Researcher: The target is a cytoplasmic protein from Bacillaceae, with this sequence: MRFPKDEDGQTLELLYKNGVDFNKKHQLDFFIVLENEKDAFELGRELEERNFMFTIEEDPETKEWVCCVTKEMYLDYDEIVSFQKELNKLSKPFNGYCDGWGTLVE

The starting binder is a nanobody, numbered sequentially rather than by an antibody scheme: EVQLVESGGGLVQPGGSLTLSCAASGFFFRMYIMAWYRQAPGKKRELVAFIRPAGRTKYMDSVKGRFTISRDNAKNSVYLQMNSLRAEDTAVYYCAARRQGETAPSWGQGTLVTVSS

Predicted structure:
């Protein structure tokens, strides 16, 4: 399996080399960082309107607000890049940005 | 498990520079918030700087403009470039790694930085 050399591609390559099954859907977590509570909950209202699964918490060490969007999807480069672009677009009005993604496998 | 090994500490004169390195052993380094902490004798460990997976950095006020944190995801490494060092920067410096959504970091063993004439 061949992966792009960017951060997302390298994450997929690491998952593949660790034996993760790419033929099934996984629960992927996408992290969005926001500077304050108001912006985080405003993003939350947009996500709720679109029926996303998410949580919002203040990071106790960094004091930043983190929105974790969860989506069941295949470990597919194009789908992951596209979803991050969608999340970035939704987050920009609230000064939010995507801070990576991961999966809790097994 | 995540293992963290710091290096680059030493004795340096005021106004000097050092680069600290932290080598991480572990999968998914890209998912971790990486940080440097320091602890001077008799004081509490304090956050010096952190760098998020996507590259956003933050620094404590007393080191802004003098210290730069960076990460190299391909090498599973994080660095702290320390310039214009002062006596008050003397401390044991610890590398820390924390996965998003977790509360407890993994810690390195520390590397001593002494700034003295």

How does it sit on the target?

Modeller: Every structure and binding effect here is predicted, and none is measured. In CDR1, Phe28 rests on the target's helical Leu14 and Leu15, while Arg30 pairs with target Glu7. In CDR2, Arg52, Arg56 and Lys58 form salt bridges with target Glu64, and Arg52 also with target Asp99. In CDR3, Arg98 pairs with target Asp59, and Gln100 lies against target Phe31.

Researcher: With tryptophan in place of Phe28 and tyrosine in place of Pro53, does the nanobody bind more or less avidly?

Modeller: Less avidly, by prediction, so the starting design remains the incumbent, our best so far. Trp28 keeps target Leu15 but loses Leu14. Tyr53 settles against target Asp99 and Gly100, while binder Gln100 shifts its hydrogen bonding from target Asp99 to Asp59. Either ring may be too bulky.

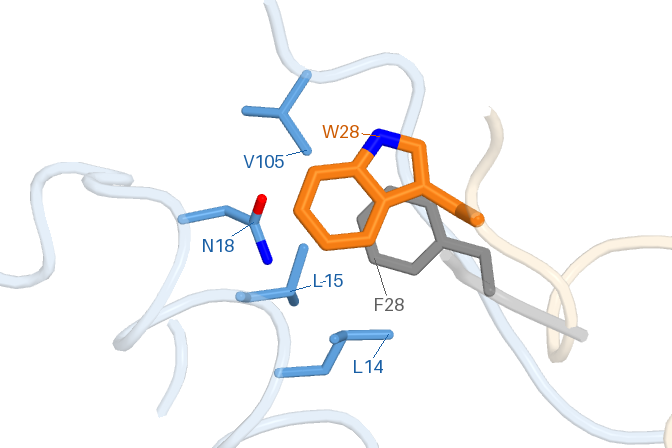
Tryptophan in place of Phe28 near target Leu14 and Leu15, with the old side chain gray, the new one orange and target residues blue. Throughout, dashed lines are the polar contacts of just the one model drawn; some don't hold up in repeat predictions, and the text doesn't count them.

Researcher: Is a variant with valine in place of Arg56 and arginine in place of Gly101 worth synthesizing for tighter binding?

Modeller: Likely so: it is predicted to bind better and becomes the incumbent. Val56 gives up the salt bridge to target Glu64 but still touches Tyr97. Where glycine made no steady contact, Arg101 in CDR3 pairs with target Asp29 and meets target Phe31. Reaching another acidic residue plausibly helps, though the edits' effects cannot be separated.

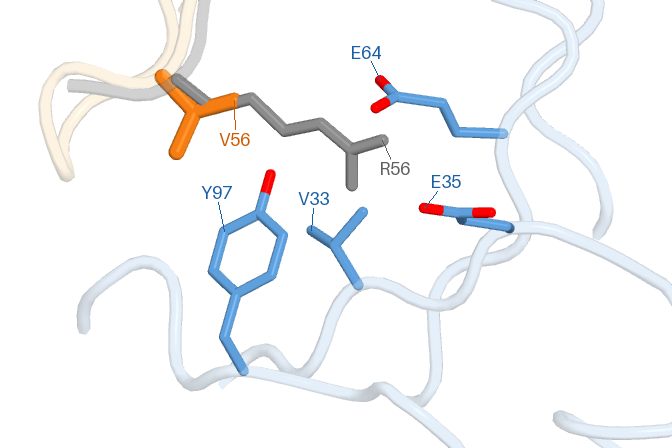
Valine in place of Arg56, with target Glu64 and Tyr97.

Researcher: With isoleucine in place of Phe28 and leucine in place of Pro53, how does binding compare with the incumbent's?

Modeller: It is computed to be better, and both edits carry forward. Ile28 holds target Leu14 and Leu15, letting go of Asn18. Leu53 adds a backbone hydrogen bond to target Asp99, probably because leucine has the amide hydrogen that proline lacks. Binder Arg99 also gains a hydrogen bond to the backbone of target Thr103.

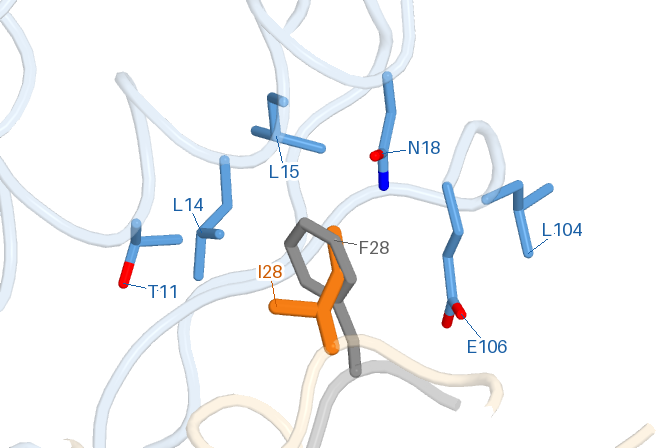
Isoleucine in place of Phe28, with target Leu14, Leu15 and Asn18.

Researcher: What happens to affinity with tyrosine in place of Arg30 and glutamate in place of Lys58?

Modeller: Predicted affinity falls sharply, and the incumbent stays. Tyr30 leans on target Thr11 and Leu14, without arginine's links to Glu7 and Gln10. Glu58 loses the salt bridge to target Glu64 and may be repelled by it. Removing positive charge seems a poor match for this acidic surface.

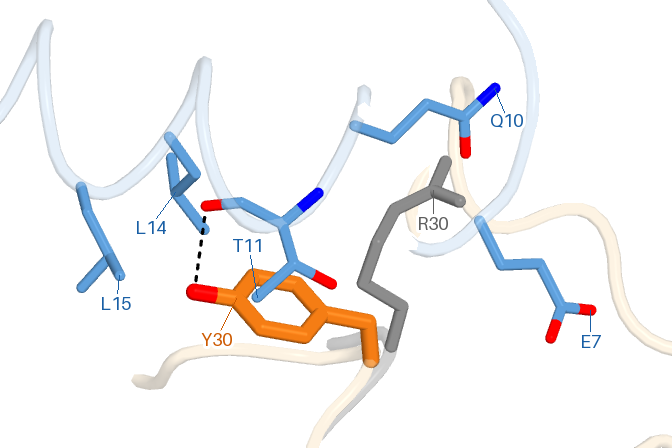
Tyrosine in place of Arg30, with target Glu7, Gln10, Thr11 and Leu14.

Researcher: Say whether lysine in place of Arg30, with tyrosine in place of Phe50, hurts or helps.

Modeller: It hurts modelled binding, so neither is kept. Lys30 preserves the salt bridge to target Glu7, and Tyr50 in CDR2 adds a hydrogen bond to target Glu64. Those contacts do not explain the decline, though binder Ile28 and Met31 slipping off target Leu15 and Thr11 might contribute.

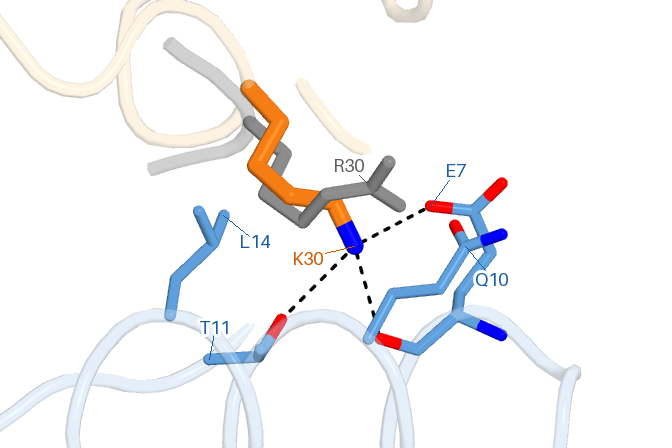
Lysine in place of Arg30, with target Glu7, Gln10 and Thr11.

Researcher: With tryptophan in place of Ala54 and asparagine in place of Arg99, is binding more or less avid?

Modeller: Far less avid, the prediction suggests, and the incumbent stands. Trp54 reaches target Glu7, Asp8, Gly100 and Trp101, but neighboring Leu53 loses its backbone bond to target Asp99. Asn99 abandons arginine's hold on target Thr103 and Glu106. Crowding in CDR2, the lost charge in CDR3, or both could be responsible.

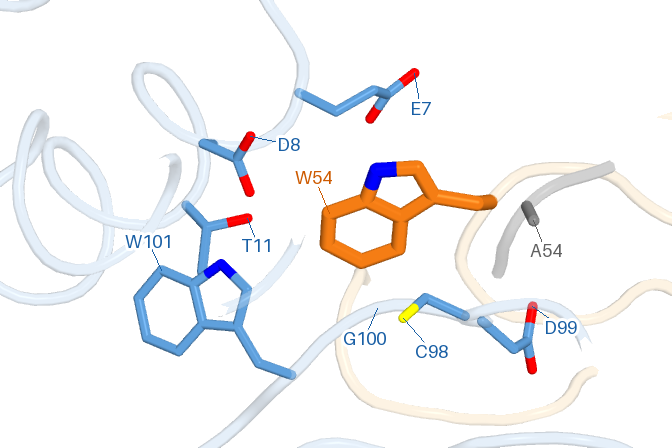
Tryptophan in place of Ala54, with target Glu7, Asp8, Asp99 and Trp101.

Researcher: Would histidine in place of Tyr32 and tyrosine in place of Lys58 be worth making for tighter binding?

Modeller: No, this variant is expected to bind worse and is set aside. In CDR1, Tyr32 only grazes target Glu106, and His32 finds no steady partner. Nor does Tyr58, whose neutral ring cannot replace lysine's salt bridge to target Glu64. That may be the larger cost.

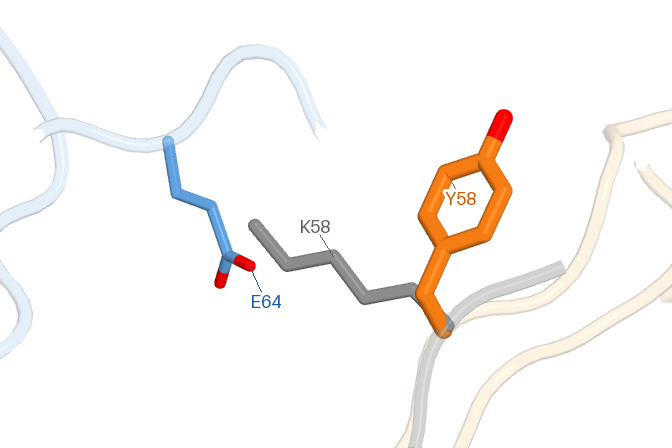
Tyrosine in place of Lys58, with target Glu64.

Researcher: How does a variant with histidine in place of Arg98 and phenylalanine in place of Arg101 compare with the incumbent?

Modeller: Its predicted binding is far worse, so both arginines stay. His98 still touches target Glu61 but loses the salt bridge to Asp59. Phe101 leaves target Asp29 and Phe31 and merely brushes Cys68. These acidic strands appear to favor long, positive side chains over rings.

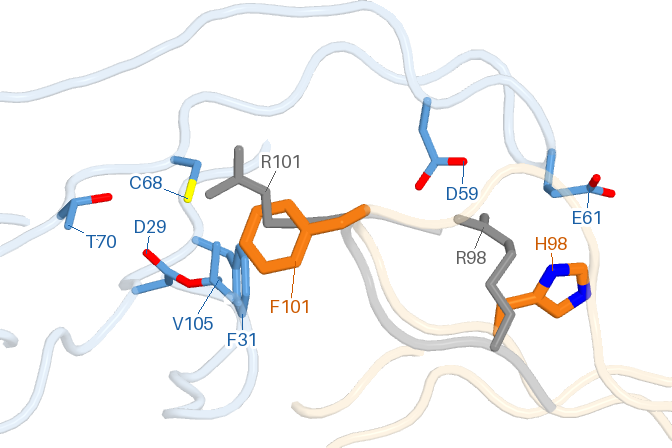
Histidine in place of Arg98 and phenylalanine in place of Arg101, with target Asp29, Phe31, Asp59 and Glu61.

Researcher: What do isoleucine in place of Ala54 and glutamine in place of Val56 do to affinity?

Modeller: Computed affinity holds steady, leaving the incumbent in place. Ile54 keeps the backbone bond to target Asp99 and adds contact with Tyr97, which Gln56 touches just as valine does. The extra contact brings no evident net gain.

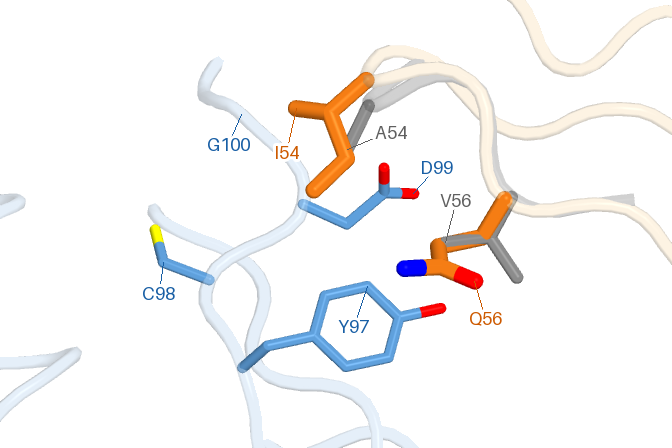
Isoleucine in place of Ala54 and glutamine in place of Val56, with target Tyr97 and Asp99.

Researcher: Do serine in place of Arg30 and valine in place of Arg52 hurt or help?

Modeller: They hurt predicted binding badly and are dropped. The variant cannot be placed reliably on the target, so its contacts are unknown. In the incumbent, Arg30 pairs with target Glu7, and Arg52 with target Asp59, Glu64 and Asp99. Short, neutral side chains presumably cannot supply that anchoring.

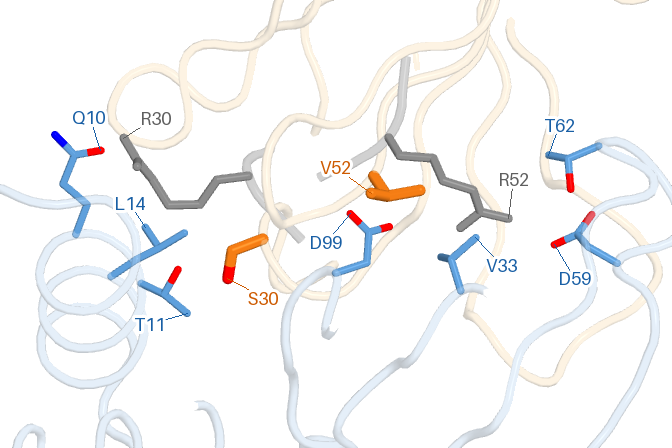
Serine in place of Arg30 and valine in place of Arg52, with target Gln10, Val33, Asp59 and Asp99.

Researcher: With phenylalanine in place of Met31, does the nanobody bind more or less avidly?

Modeller: More avidly, according to the model, making this the incumbent. The binder's new Phe31 keeps methionine's contacts with target Thr11, Leu15 and Gly102 and adds Trp101 and Thr103. The rigid ring probably fills the space between helix and strand more fully. In CDR2, Leu53 now reaches the target's own Phe31 and Gly100, and Ala54 bonds backbone to backbone with target Asp99.

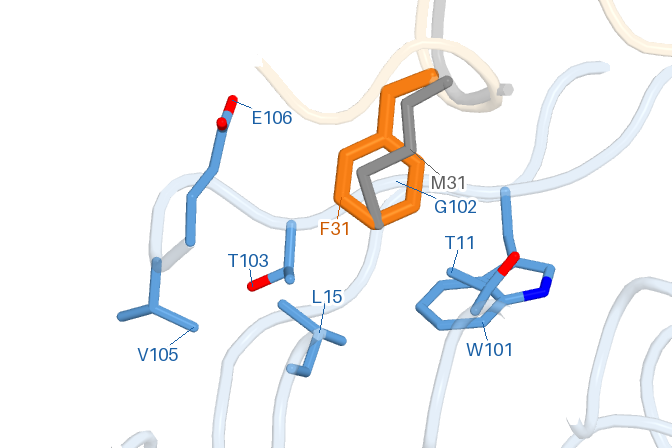
Phenylalanine in place of Met31, with target Thr11, Leu15, Trp101, Gly102 and Thr103.

Researcher: Is isoleucine in place of Val56 worth synthesizing for a tighter binder?

Modeller: Probably not; predicted binding looks unchanged, and valine stays. Both branched side chains rest against target Tyr97, and isoleucine's extra carbon finds no new partner.

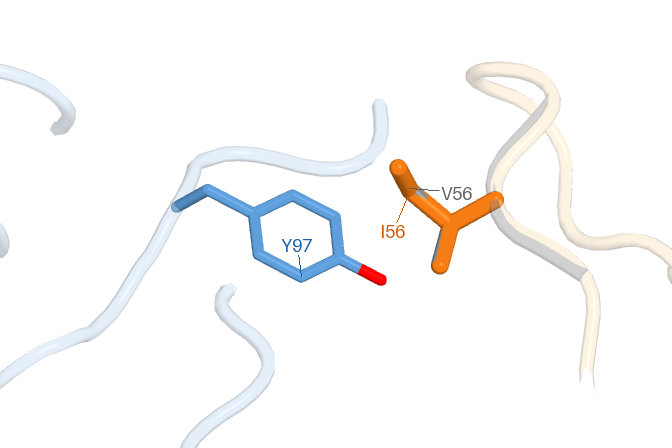
Isoleucine in place of Val56, with target Tyr97.

Researcher: With lysine in place of Arg101, how does the variant compare with the incumbent?

Modeller: It is expected to bind comparably, so arginine is retained. Lysine keeps the salt bridge to target Asp29 and the contact with Cys68, but loses the hydrogen bond to Thr70. This suggests that the charge matters more than that bond.

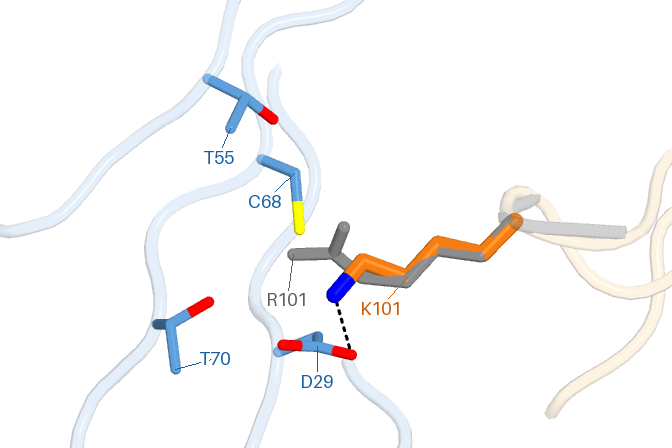
Lysine in place of Arg101, with target Asp29, Cys68 and Thr70.

Researcher: What happens to affinity with glutamine in place of Arg30 and asparagine in place of Leu53?

Modeller: Modelled affinity falls, and the incumbent holds. Arg30 by now only skims the target helix, as does Gln30. Asn53 keeps the backbone bond to target Asp99 but loses target Phe31 and Gly100, and binder Ala54 loses its bond to the Asp99 backbone. A polar side chain may fill leucine's space poorly, although the lost charge at binder position 30 could also count.

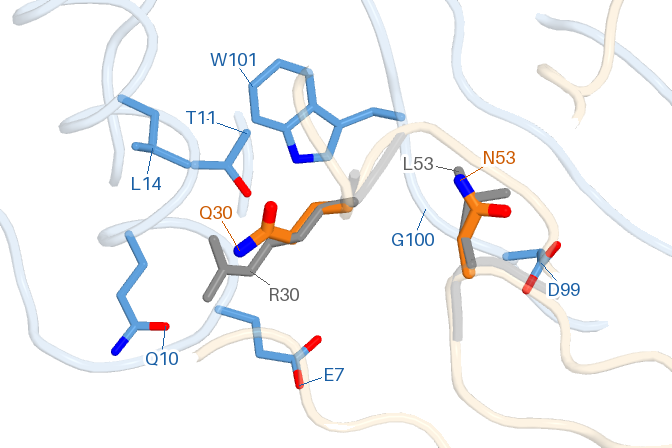
Glutamine in place of Arg30 and asparagine in place of Leu53, with target Glu7, Thr11, Asp99 and Gly100.

Researcher: Say whether proline in place of Gln100 hurts or helps.

Modeller: Neither, by prediction, so glutamine remains. Pro100 stays against target Phe31 while giving up Val66 and the hydrogen bond to Asp59. Those contacts seem dispensable, or proline's rigidity may offset their loss.

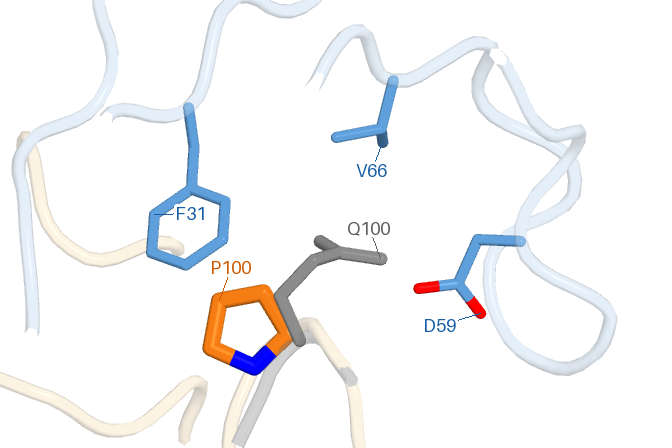
Proline in place of Gln100, with target Phe31, Asp59 and Val66.

Researcher: With proline in place of Leu53, is binding more or less avid?

Modeller: Less avid in the prediction, so leucine stays. Proline still touches target Asp99 but cannot donate the backbone hydrogen bond, and it loses target Phe31 and Gly100. Binder Ala54 also loses its bond to the Asp99 backbone. This lone reversion shows that Leu53 contributes in its own right, probably through both backbone and side chain.

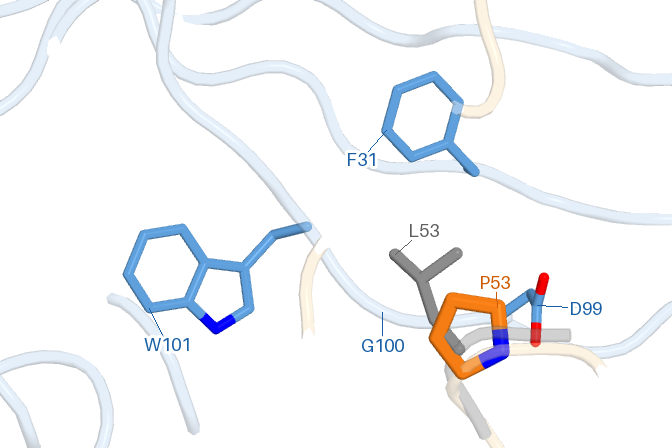
Proline in place of Leu53, with target Phe31, Asp99 and Gly100.

Researcher: For tighter binding, should I synthesize a variant with leucine in place of Arg52 and phenylalanine in place of Arg99?

Modeller: No, it is predicted to bind far worse, and the incumbent is unchanged. No trustworthy bound arrangement emerges. The incumbent's Arg52 pairs with target Glu64 and Asp99, and its Arg99 with target Glu106, so hydrophobic replacements would likely leave those acids without partners.

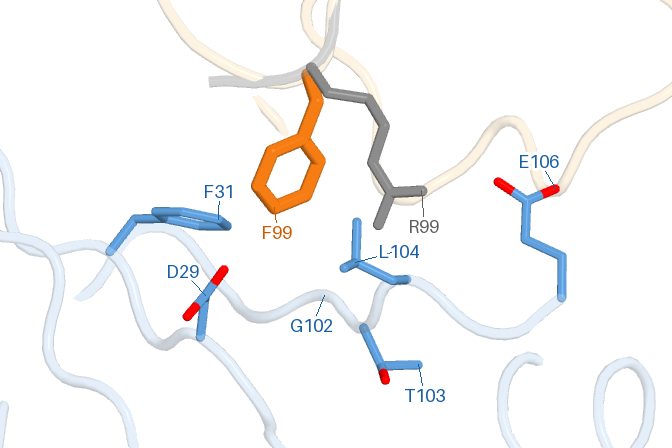
Phenylalanine in place of Arg99, with the variant laid onto the earlier design's pose, near target Thr103 and Glu106.

Researcher: Which design comes out best overall?

Modeller: The incumbent, with this sequence: EVQLVESGGGLVQPGGSLTLSCAASGFIFRFYIMAWYRQAPGKKRELVAFIRLAGVTKYMDSVKGRFTISRDNAKNSVYLQMNSLRAEDTAVYYCAARRQRETAPSWGQGTLVTVSS

It carries isoleucine in place of Phe28, phenylalanine in place of Met31, leucine in place of Pro53, valine in place of Arg56 and arginine in place of Gly101. Its interface is confidently modelled, and its predicted binding is far better than the starting design's.

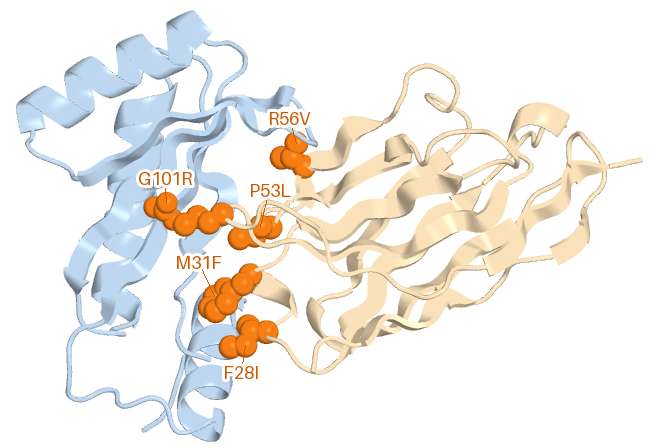
The whole final complex, with the target pale blue, the binder pale orange and side chains that differ from the start as orange spheres.

Researcher: What does this target want from a binder?

Modeller: The predictions favor positive side chains facing its acids: binder Arg52 at target Glu64 and Asp99, Arg98 at target Asp59, Arg99 at target Glu106, and arginine or lysine at binder position 101 for target Asp29. They also favor well-fitted hydrophobic groups: binder Ile28 on the helical leucines, binder Phe31 between helix and strand, and Leu53, whose backbone joins that of Ala54 in bonding to target Asp99. Of these, only the gains at positions 31 and 53 are isolated by single edits. Binder positions 56 and 100 tolerate some variety, and 54 accepts isoleucine.

They disfavor proline at binder position 53. From paired edits, where blame is less certain, they also disfavor neutral replacements for the anchoring arginines, tryptophan at 28 or 54, and tyrosine or asparagine at 53. Every variant replacing Arg30 or Lys58 also has worse predicted binding, so both are safer kept, although neither holds a steady contact in the final complex.